Scientist: The target is a Vibrionaceae protein containing an antitoxin Xre/MbcA/ParS-like toxin-binding domain. The site spans several helical stretches and their adjoining loops, and a 64-residue minibinder meets it with two helices.

Target: MYAEQLVSLGLVKKGQVINQDTELDIIRHGLSVKHARKVMKDMAMSSGEWVGLIGLSPRSLQRKSDTDLLTPSQSEKTLAIRRVVDLAVDYYGSRPVALDWLKTPQVAFGGKAAVDYLDTNTGIQYVETILNRLMHGMTA

Starting binder: MSKEERVEKIRRRAEIFLRNAREEVREYLREAPEGGEEEALRQLEAAIELIFRYLKIALEEVAR

Here is the predicted structure of the unmutated complex.
């Protein structure tokens, strides 16, 4: 996760030193529900789409206060999915187009969409591999 | 940046998207069982729709 994205989410302060432990500490503490809602909105995902990917129900999320924390597992998956979406936005140069791609059936995903792979860490890594391949083939 | 320069960047990106879509379908057809042509066509149609949406959004932003 890039420092700019962590600052934008309010997870670190502007100018704060970011090292390999910073994201781990955030994950281990747990994202607040407030921060998770900001991640959802920044990604233009409905709460129904989001909670299904990270193992919550919409009712469970609605019952939590803004200061309640997600589990470390849910927090890690939240940030990992955000990273995939940001990579797609980098490739397409457009958030709406990147989100459309995530929902578009592809032969690379066996006729399913990339979003159908985002519920597991293995699937998330596979989508990242596809996007990195597409970006590597892009010449300046 | 001028509008002309922005349109040229959009055109170049769309060409990359089309090239990548063609290569993905080509790789699929190389390894697919018989009858994979229908799935390859669906993939091309979906890719063209994404490219069209990209062009529409990006060019509308230039026009503003």
């Amino acid at each position: 996760m890039y420092a700019e994205q962590l600052v934008s989410l309010g997870l670190v302060k502007k100018g704060q030193v970011i090292n390999q432990d910073t994201e781990l500490d955030i994950i281990r503490h747990g994202l607040s529900v407030k921060h998770a809602r900001k991640v959802m909105k920044d990604m233009a995902m409905s709460s129904g789409e989001w909670v299904g990917l990270i193992g919550l129900s919409p009712r469970s999320l609605q019952r939590k206060s803004d200061t309640d924390l997600l589990t470390p597992s849910q927090s890690e998956k939240t940030l990992a999915i955000r990273r995939v979406v940001d990579l797609a936005v980098d490739y397409y140069g457009s958030r709406p187009v990147a989100l459309d791609w995530l929902k578009t059936p592809q032969v690379a995903f066996g006729g399913k969409a990339a979003v159908d792979y985002l519920d597991t860490n293995t699937g998330i890594q596979y989508v990242e591999t596809i996007l990195n391949r597409l970006m590597h083939g892009m010449t300046a | 940046m001028s509008k002309e320069e922005r349109v040229e960047k959009i055109r170049r990106r769309a060409e990359i998207f089309l090239r990548n879509a063609r290569e993905e379908v080509r790789e699929y057809l190389r390894e697919a069982p018989e009858g994979g042509e229908e799935e390859a066509l669906r993939q091309l149609e979906a890719a063209i729709e994404l490219i069209f949406r990209y062009l529409k959004i990006a060019l509308e932003e230039v026009a503003r």

How should I read the comparisons?

Colleague: Structures and shifts in binding are all predictions, with nothing measured. Each step is compared with the parent, the best design so far. Residues we mention from 90 upward belong to the target, and lower numbers belong to the binder.

Scientist: What happens with F17Y+E24I?

Colleague: Predicted affinity falls sharply. On binder helix 1, F17 rests against target Y91 and Y92, while E24 only grazes V107 and L134. The variant has no reliable placement. An added hydroxyl may be awkward beside those rings, but either change could be responsible.

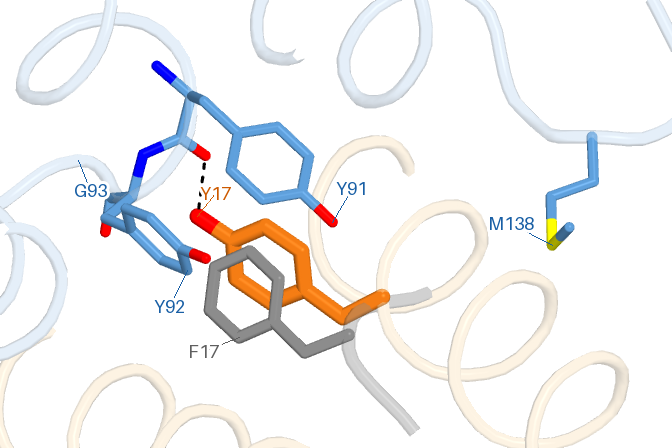
F17Y beside target Y91 and Y92, with the old side chain gray, the new one orange and target residues blue. Only one of the repeated predictions is pictured each time, with dashes for its possible hydrogen bonds; a bond that most other predictions lack is treated as absent in the text.

Scientist: And N20I+R53H?

Colleague: Computed binding goes down steeply, leaving the pose uncertain. N20 on helix 1 hydrogen-bonds to target Y91 and touches L134, while R53 on helix 2 forms a salt bridge with D100. Isoleucine cannot make that hydrogen bond, and histidine is shorter than arginine and mostly uncharged, so both changes may hurt.

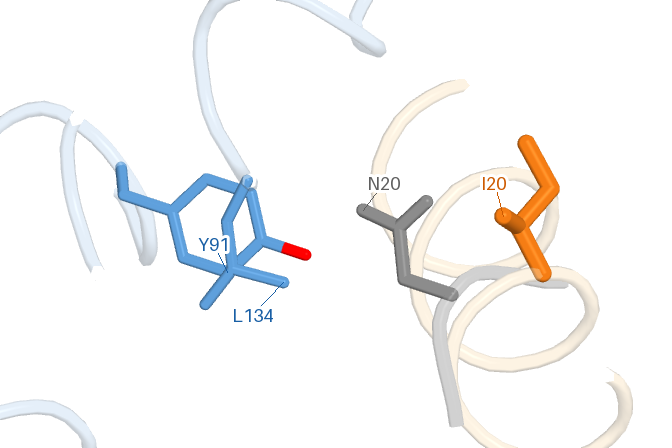
N20I laid onto the parent's pose, near target Y91 and L134.

Scientist: What does A46M do?

Colleague: It is predicted to be strongly deleterious. A46 on helix 2 just brushes target T104, and with methionine there the binder finds no dependable position. Perhaps the gap admits a methyl group but nothing as long as methionine.

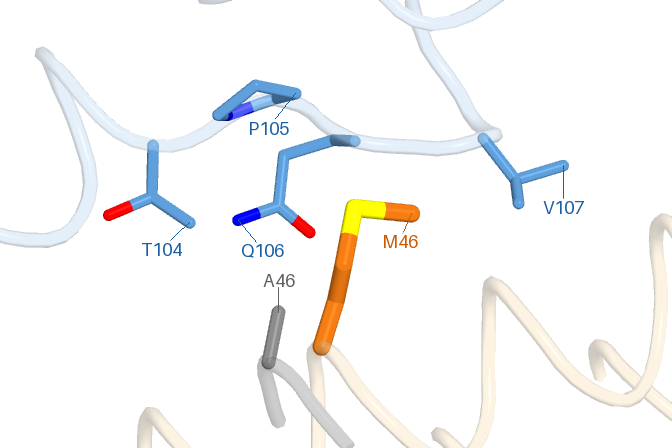
A46M by the target loop from T104 to V107.

Scientist: How about I16R+L50F?

Colleague: The modelled interface deteriorates badly. I16 on helix 1 lies against target M138, and L50 on helix 2 against D100 and W101. The new contacts are unresolved. Putting a charge into one nonpolar contact or a rigid ring into the other could each spoil the fit.

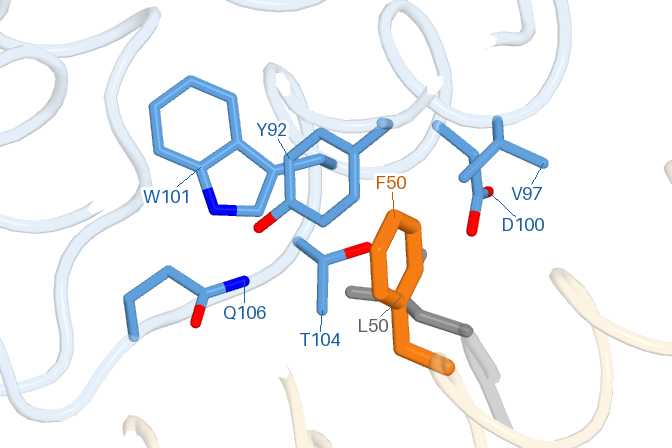
L50F among target Y92, V97, D100 and W101.

Scientist: What comes of R13T+E39N?

Colleague: Predicted affinity falls a long way. R13 on helix 1 hydrogen-bonds to the backbone of target D90 and leans on Y92, while E39 on helix 2 touches V107. Both replacements are shorter and may not reach, though there is no trustworthy pose and their effects cannot be separated.

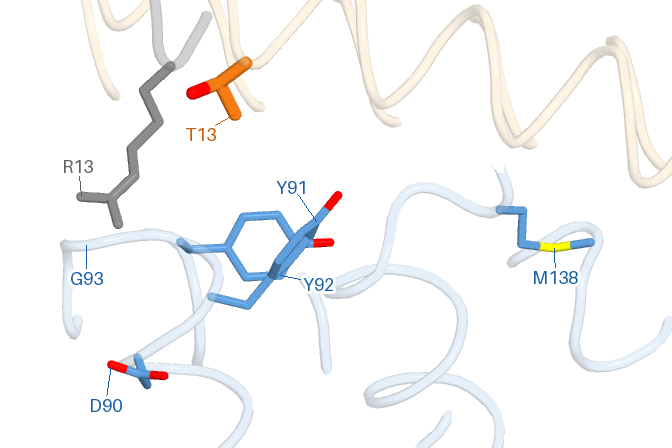
R13T near target D90, Y91 and Y92.

Scientist: And Y28V+Q43W?

Colleague: The pair is predicted to be highly deleterious, with no clear binding mode. Y28 on helix 1 and Q43 on helix 2 both contact target V107, and Q43 hydrogen-bonds to Q106 and the V107 backbone. Valine has less reach, and tryptophan cannot both donate and accept hydrogen bonds as an amide does, so the hold on this loop probably suffers.

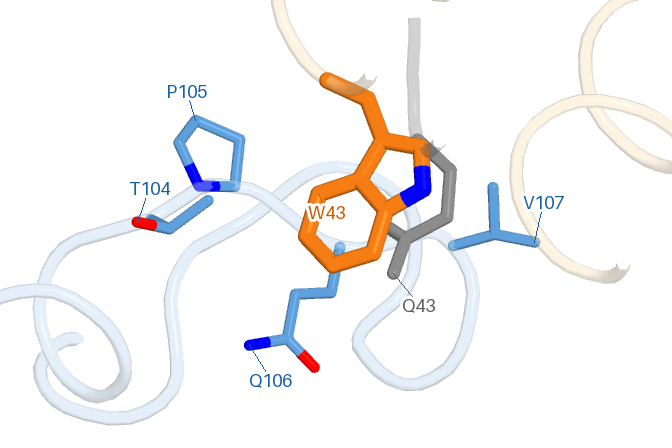
Q43W beside target Q106 and V107.

Scientist: What about E24W+Y28I?

Colleague: Computed binding goes down heavily, and the placement is again doubtful. Tryptophan adds bulk where E24 skims target V107 and L134, while isoleucine replaces the ring lying on V107. Crowding, lost packing or both could explain it.

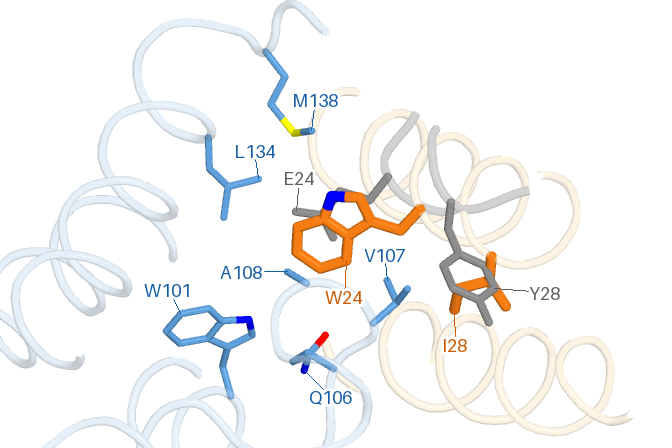
E24W+Y28I with target V107, A108 and L134.

Scientist: How does E49R fare?

Colleague: Predicted affinity rises, and this becomes the parent. E49 on helix 2 has no lasting contact with the target, whereas arginine forms a salt bridge with D100 and a hydrogen bond to T104. A long, positive side chain plausibly suits this acidic spot better than another acid.

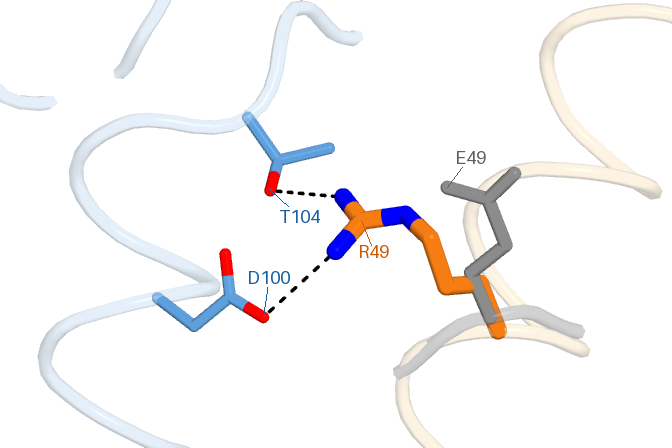
E49R with target D100 and T104.

Scientist: And F17L?

Colleague: The modelled interface improves, so L17 joins R49 in the parent. Leucine keeps the packing against target Y91 and Y92. Elsewhere, binder R13 and Y54 gain contact with G93, while R19 loses its hydrogen bond to the G137 backbone. The smaller hydrophobic side chain may let the helices settle closer.

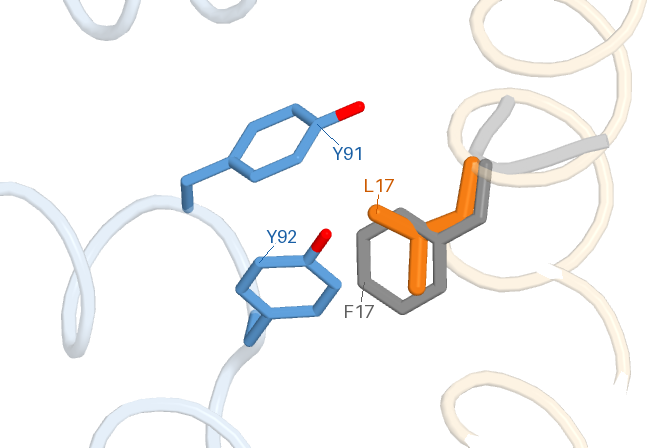
F17L against target Y91 and Y92.

Scientist: What does Q43T do?

Colleague: Computed binding goes down sharply. Threonine still touches target V107, but the packing against Q106 disappears, along with the hydrogen bonds to Q106 and the V107 backbone. Being polar seems insufficient here without glutamine's reach and geometry.

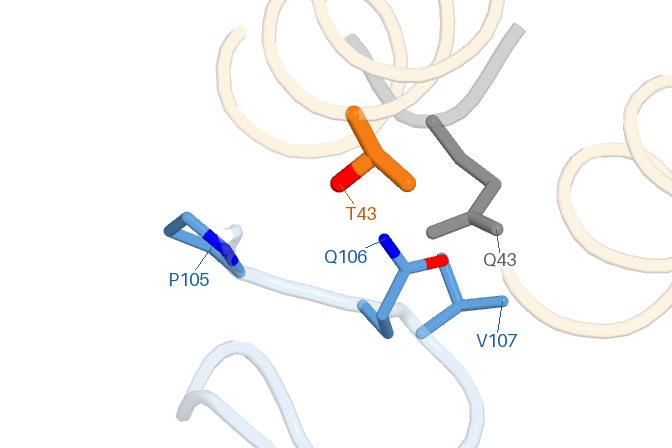
Q43T near target P105, Q106 and V107.

Scientist: What about L17G?

Colleague: It is predicted to be severely deleterious, and no settled pose emerges. Glycine leaves nothing to lay against target Y91 and Y92, and it can loosen a helix. So although leucine outperforms phenylalanine, this position appears to need some hydrophobic bulk.

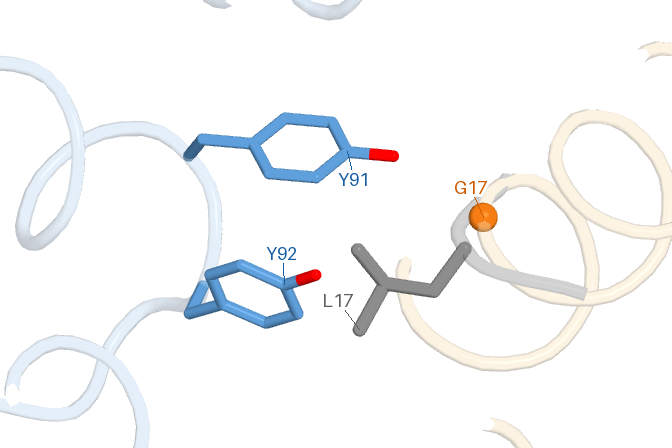
L17G laid onto the parent's pose, beside target Y91 and Y92.

Scientist: And E23Y?

Colleague: Predicted affinity falls greatly. E23 on helix 1 makes only glancing contact with target T139, and tyrosine finds no steady partner. The contacts do not explain this loss.

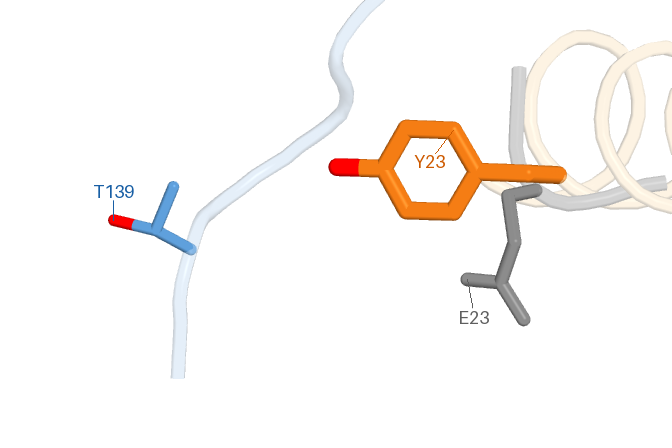
E23Y near target T139.

Scientist: What happens with I57A?

Colleague: The modelled interface deteriorates severely. I57 on helix 2 sits against target P96, and the alanine variant cannot be placed with confidence. Proline's ring offers a nonpolar surface that a lone methyl group probably cannot cover.

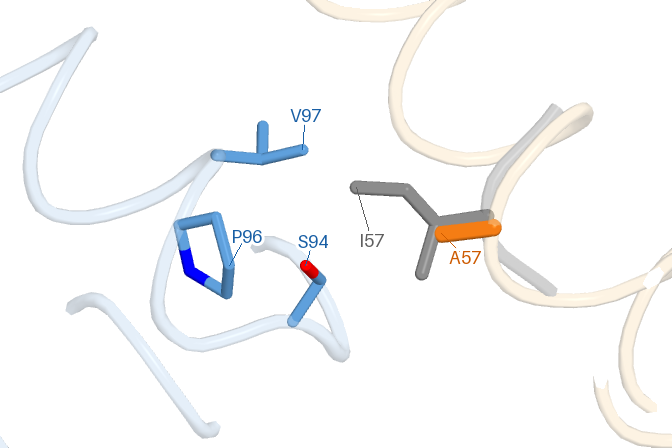
I57A with target S94, P96 and V97.

Scientist: How about Y54S?

Colleague: Computed binding goes down by a wide margin. Y54 on helix 2 covers target G93, whereas serine touches Y92 and hydrogen-bonds to its backbone. Binder R19 gains a bond to the L134 backbone, and L50 a contact with T104. However, R13 loses its bond to the Y91 backbone, and Y28 and E39 both leave V107. The binder seems to shift, giving up more than it gains.

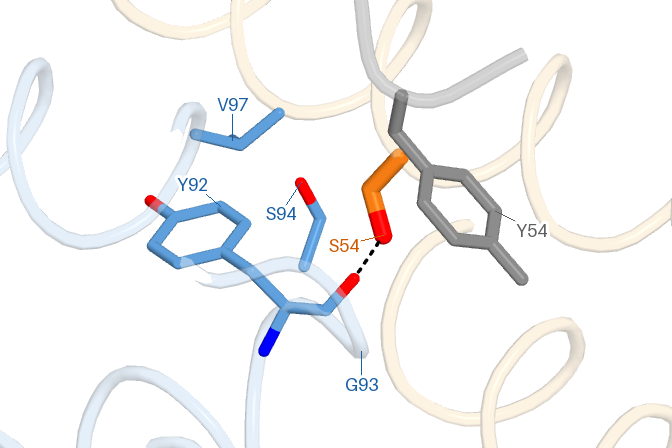
Y54S beside target Y92 and G93.

Scientist: And R53G?

Colleague: This change is predicted to be strongly deleterious, leaving the arrangement unclear. In the parent, R53 lies along target P96 and V97, hydrogen-bonds to the P96 backbone and pairs with D100. Glycine has no side chain for any of this and may also destabilize helix 2.

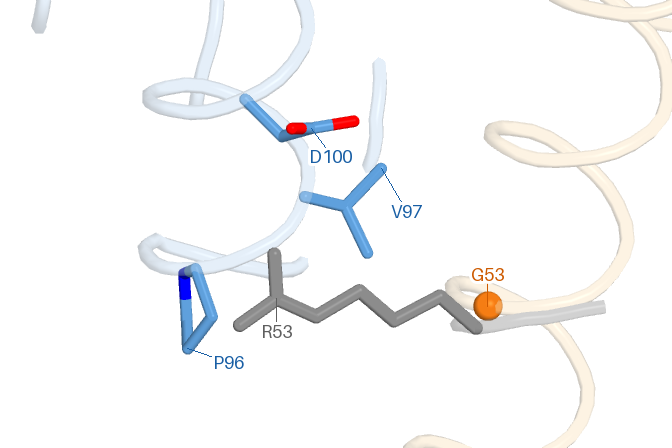
R53G near target P96, V97 and D100.

Scientist: What comes of L50W?

Colleague: Predicted affinity falls steeply. L50 nestles among target Y92, V97, D100 and W101, and tryptophan yields no credible pose. The space is probably too tight for a large ring, which also fits the paired step containing L50F.

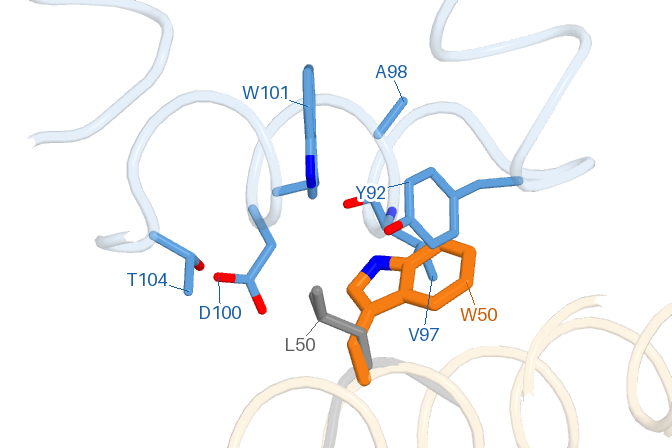
L50W laid onto the parent's pose, among target Y92, V97, D100 and W101.

Scientist: How does R13A fare?

Colleague: Computed binding goes down drastically, with the placement unresolved. R13 hydrogen-bonds to the backbones of target D90 and Y91 and rests on Y92 and G93. Alanine offers neither the length nor the hydrogen-bond donors, which suggests that arginine helps anchor this part of the interface.

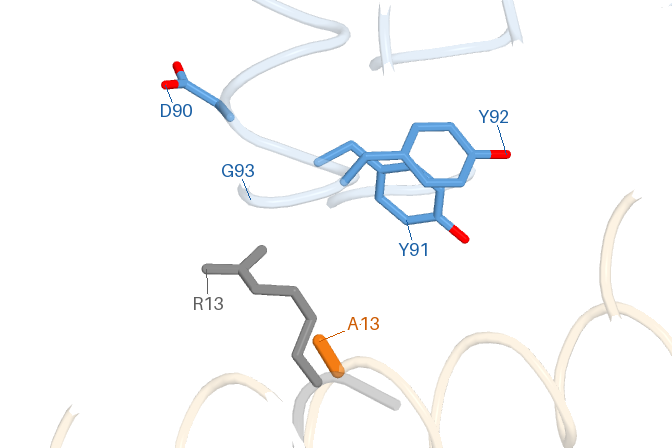
R13A laid onto the parent's pose, by target D90 through G93.

Scientist: What about F52K+R53K?

Colleague: The pair is predicted to be beneficial, and both changes enter the parent. Position 52 on helix 2 has no steady target contact before or after. K53 keeps the D100 salt bridge and the packing against P96 and V97 but drops the bond to the P96 backbone, while binder R19 regains its bond to the G137 backbone. Lysine seems adequate at 53 and may suit an exposed position at 52, but neither change can be credited alone.

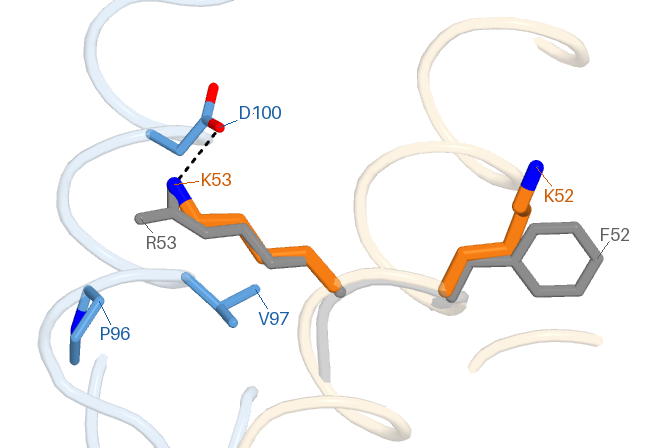
F52K+R53K with target P96, V97 and D100.

Scientist: And N20D?

Colleague: The modelled interface deteriorates greatly, and no firm pose remains. N20 hydrogen-bonds to target Y91 and the L134 backbone. Aspartate has nearly the same shape, but it is charged and cannot donate a hydrogen bond. A need for the neutral amide would fit both this result and the pair containing N20I.

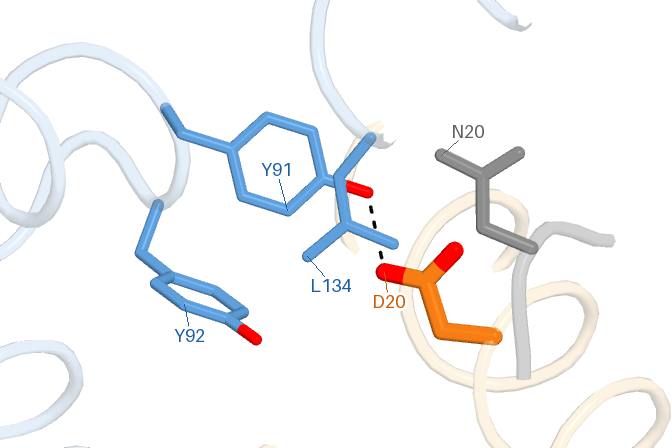
N20D near target Y91, Y92 and L134.

Scientist: Which design comes out best overall?

Colleague: The one carrying F17L+E49R+F52K+R53K. Its predicted affinity is far above that of the start, and its interface is modelled with confidence.

Final binder: MSKEERVEKIRRRAEILLRNAREEVREYLREAPEGGEEEALRQLEAAIRLIKKYLKIALEEVAR

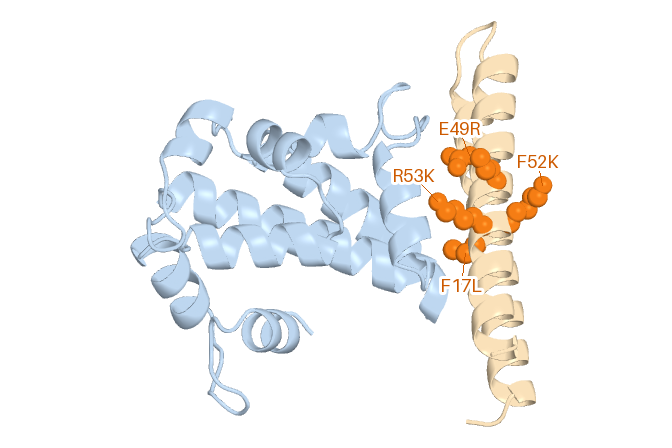
The whole final complex, with the target pale blue, the binder pale orange and side chains that differ from the start as orange spheres.

Scientist: So what does this target want from a binder?

Colleague: On helix 1, the predictions favor arginine at 13 to reach the target backbone at D90 and Y91, a medium-sized hydrophobic residue at 17 against Y91 and Y92, and asparagine at 20 to link Y91 and L134. Binder I16, R19 and Y28, along with E39 on helix 2, add contacts whose individual worth is untested.

On helix 2, they favor glutamine at 43 for the loop at Q106 and V107, a small residue at 46, and leucine at 50 beside V97 and W101. Long, positive side chains at 49 and 53 pair with target D100, while tyrosine at 54 and isoleucine at 57 cover Y92, G93 and P96.

They disfavor extra bulk at 46 or 50, an acid at 20 or 49, tyrosine at 23, and cutting 13, 17, 43, 53, 54 or 57 down to a small residue.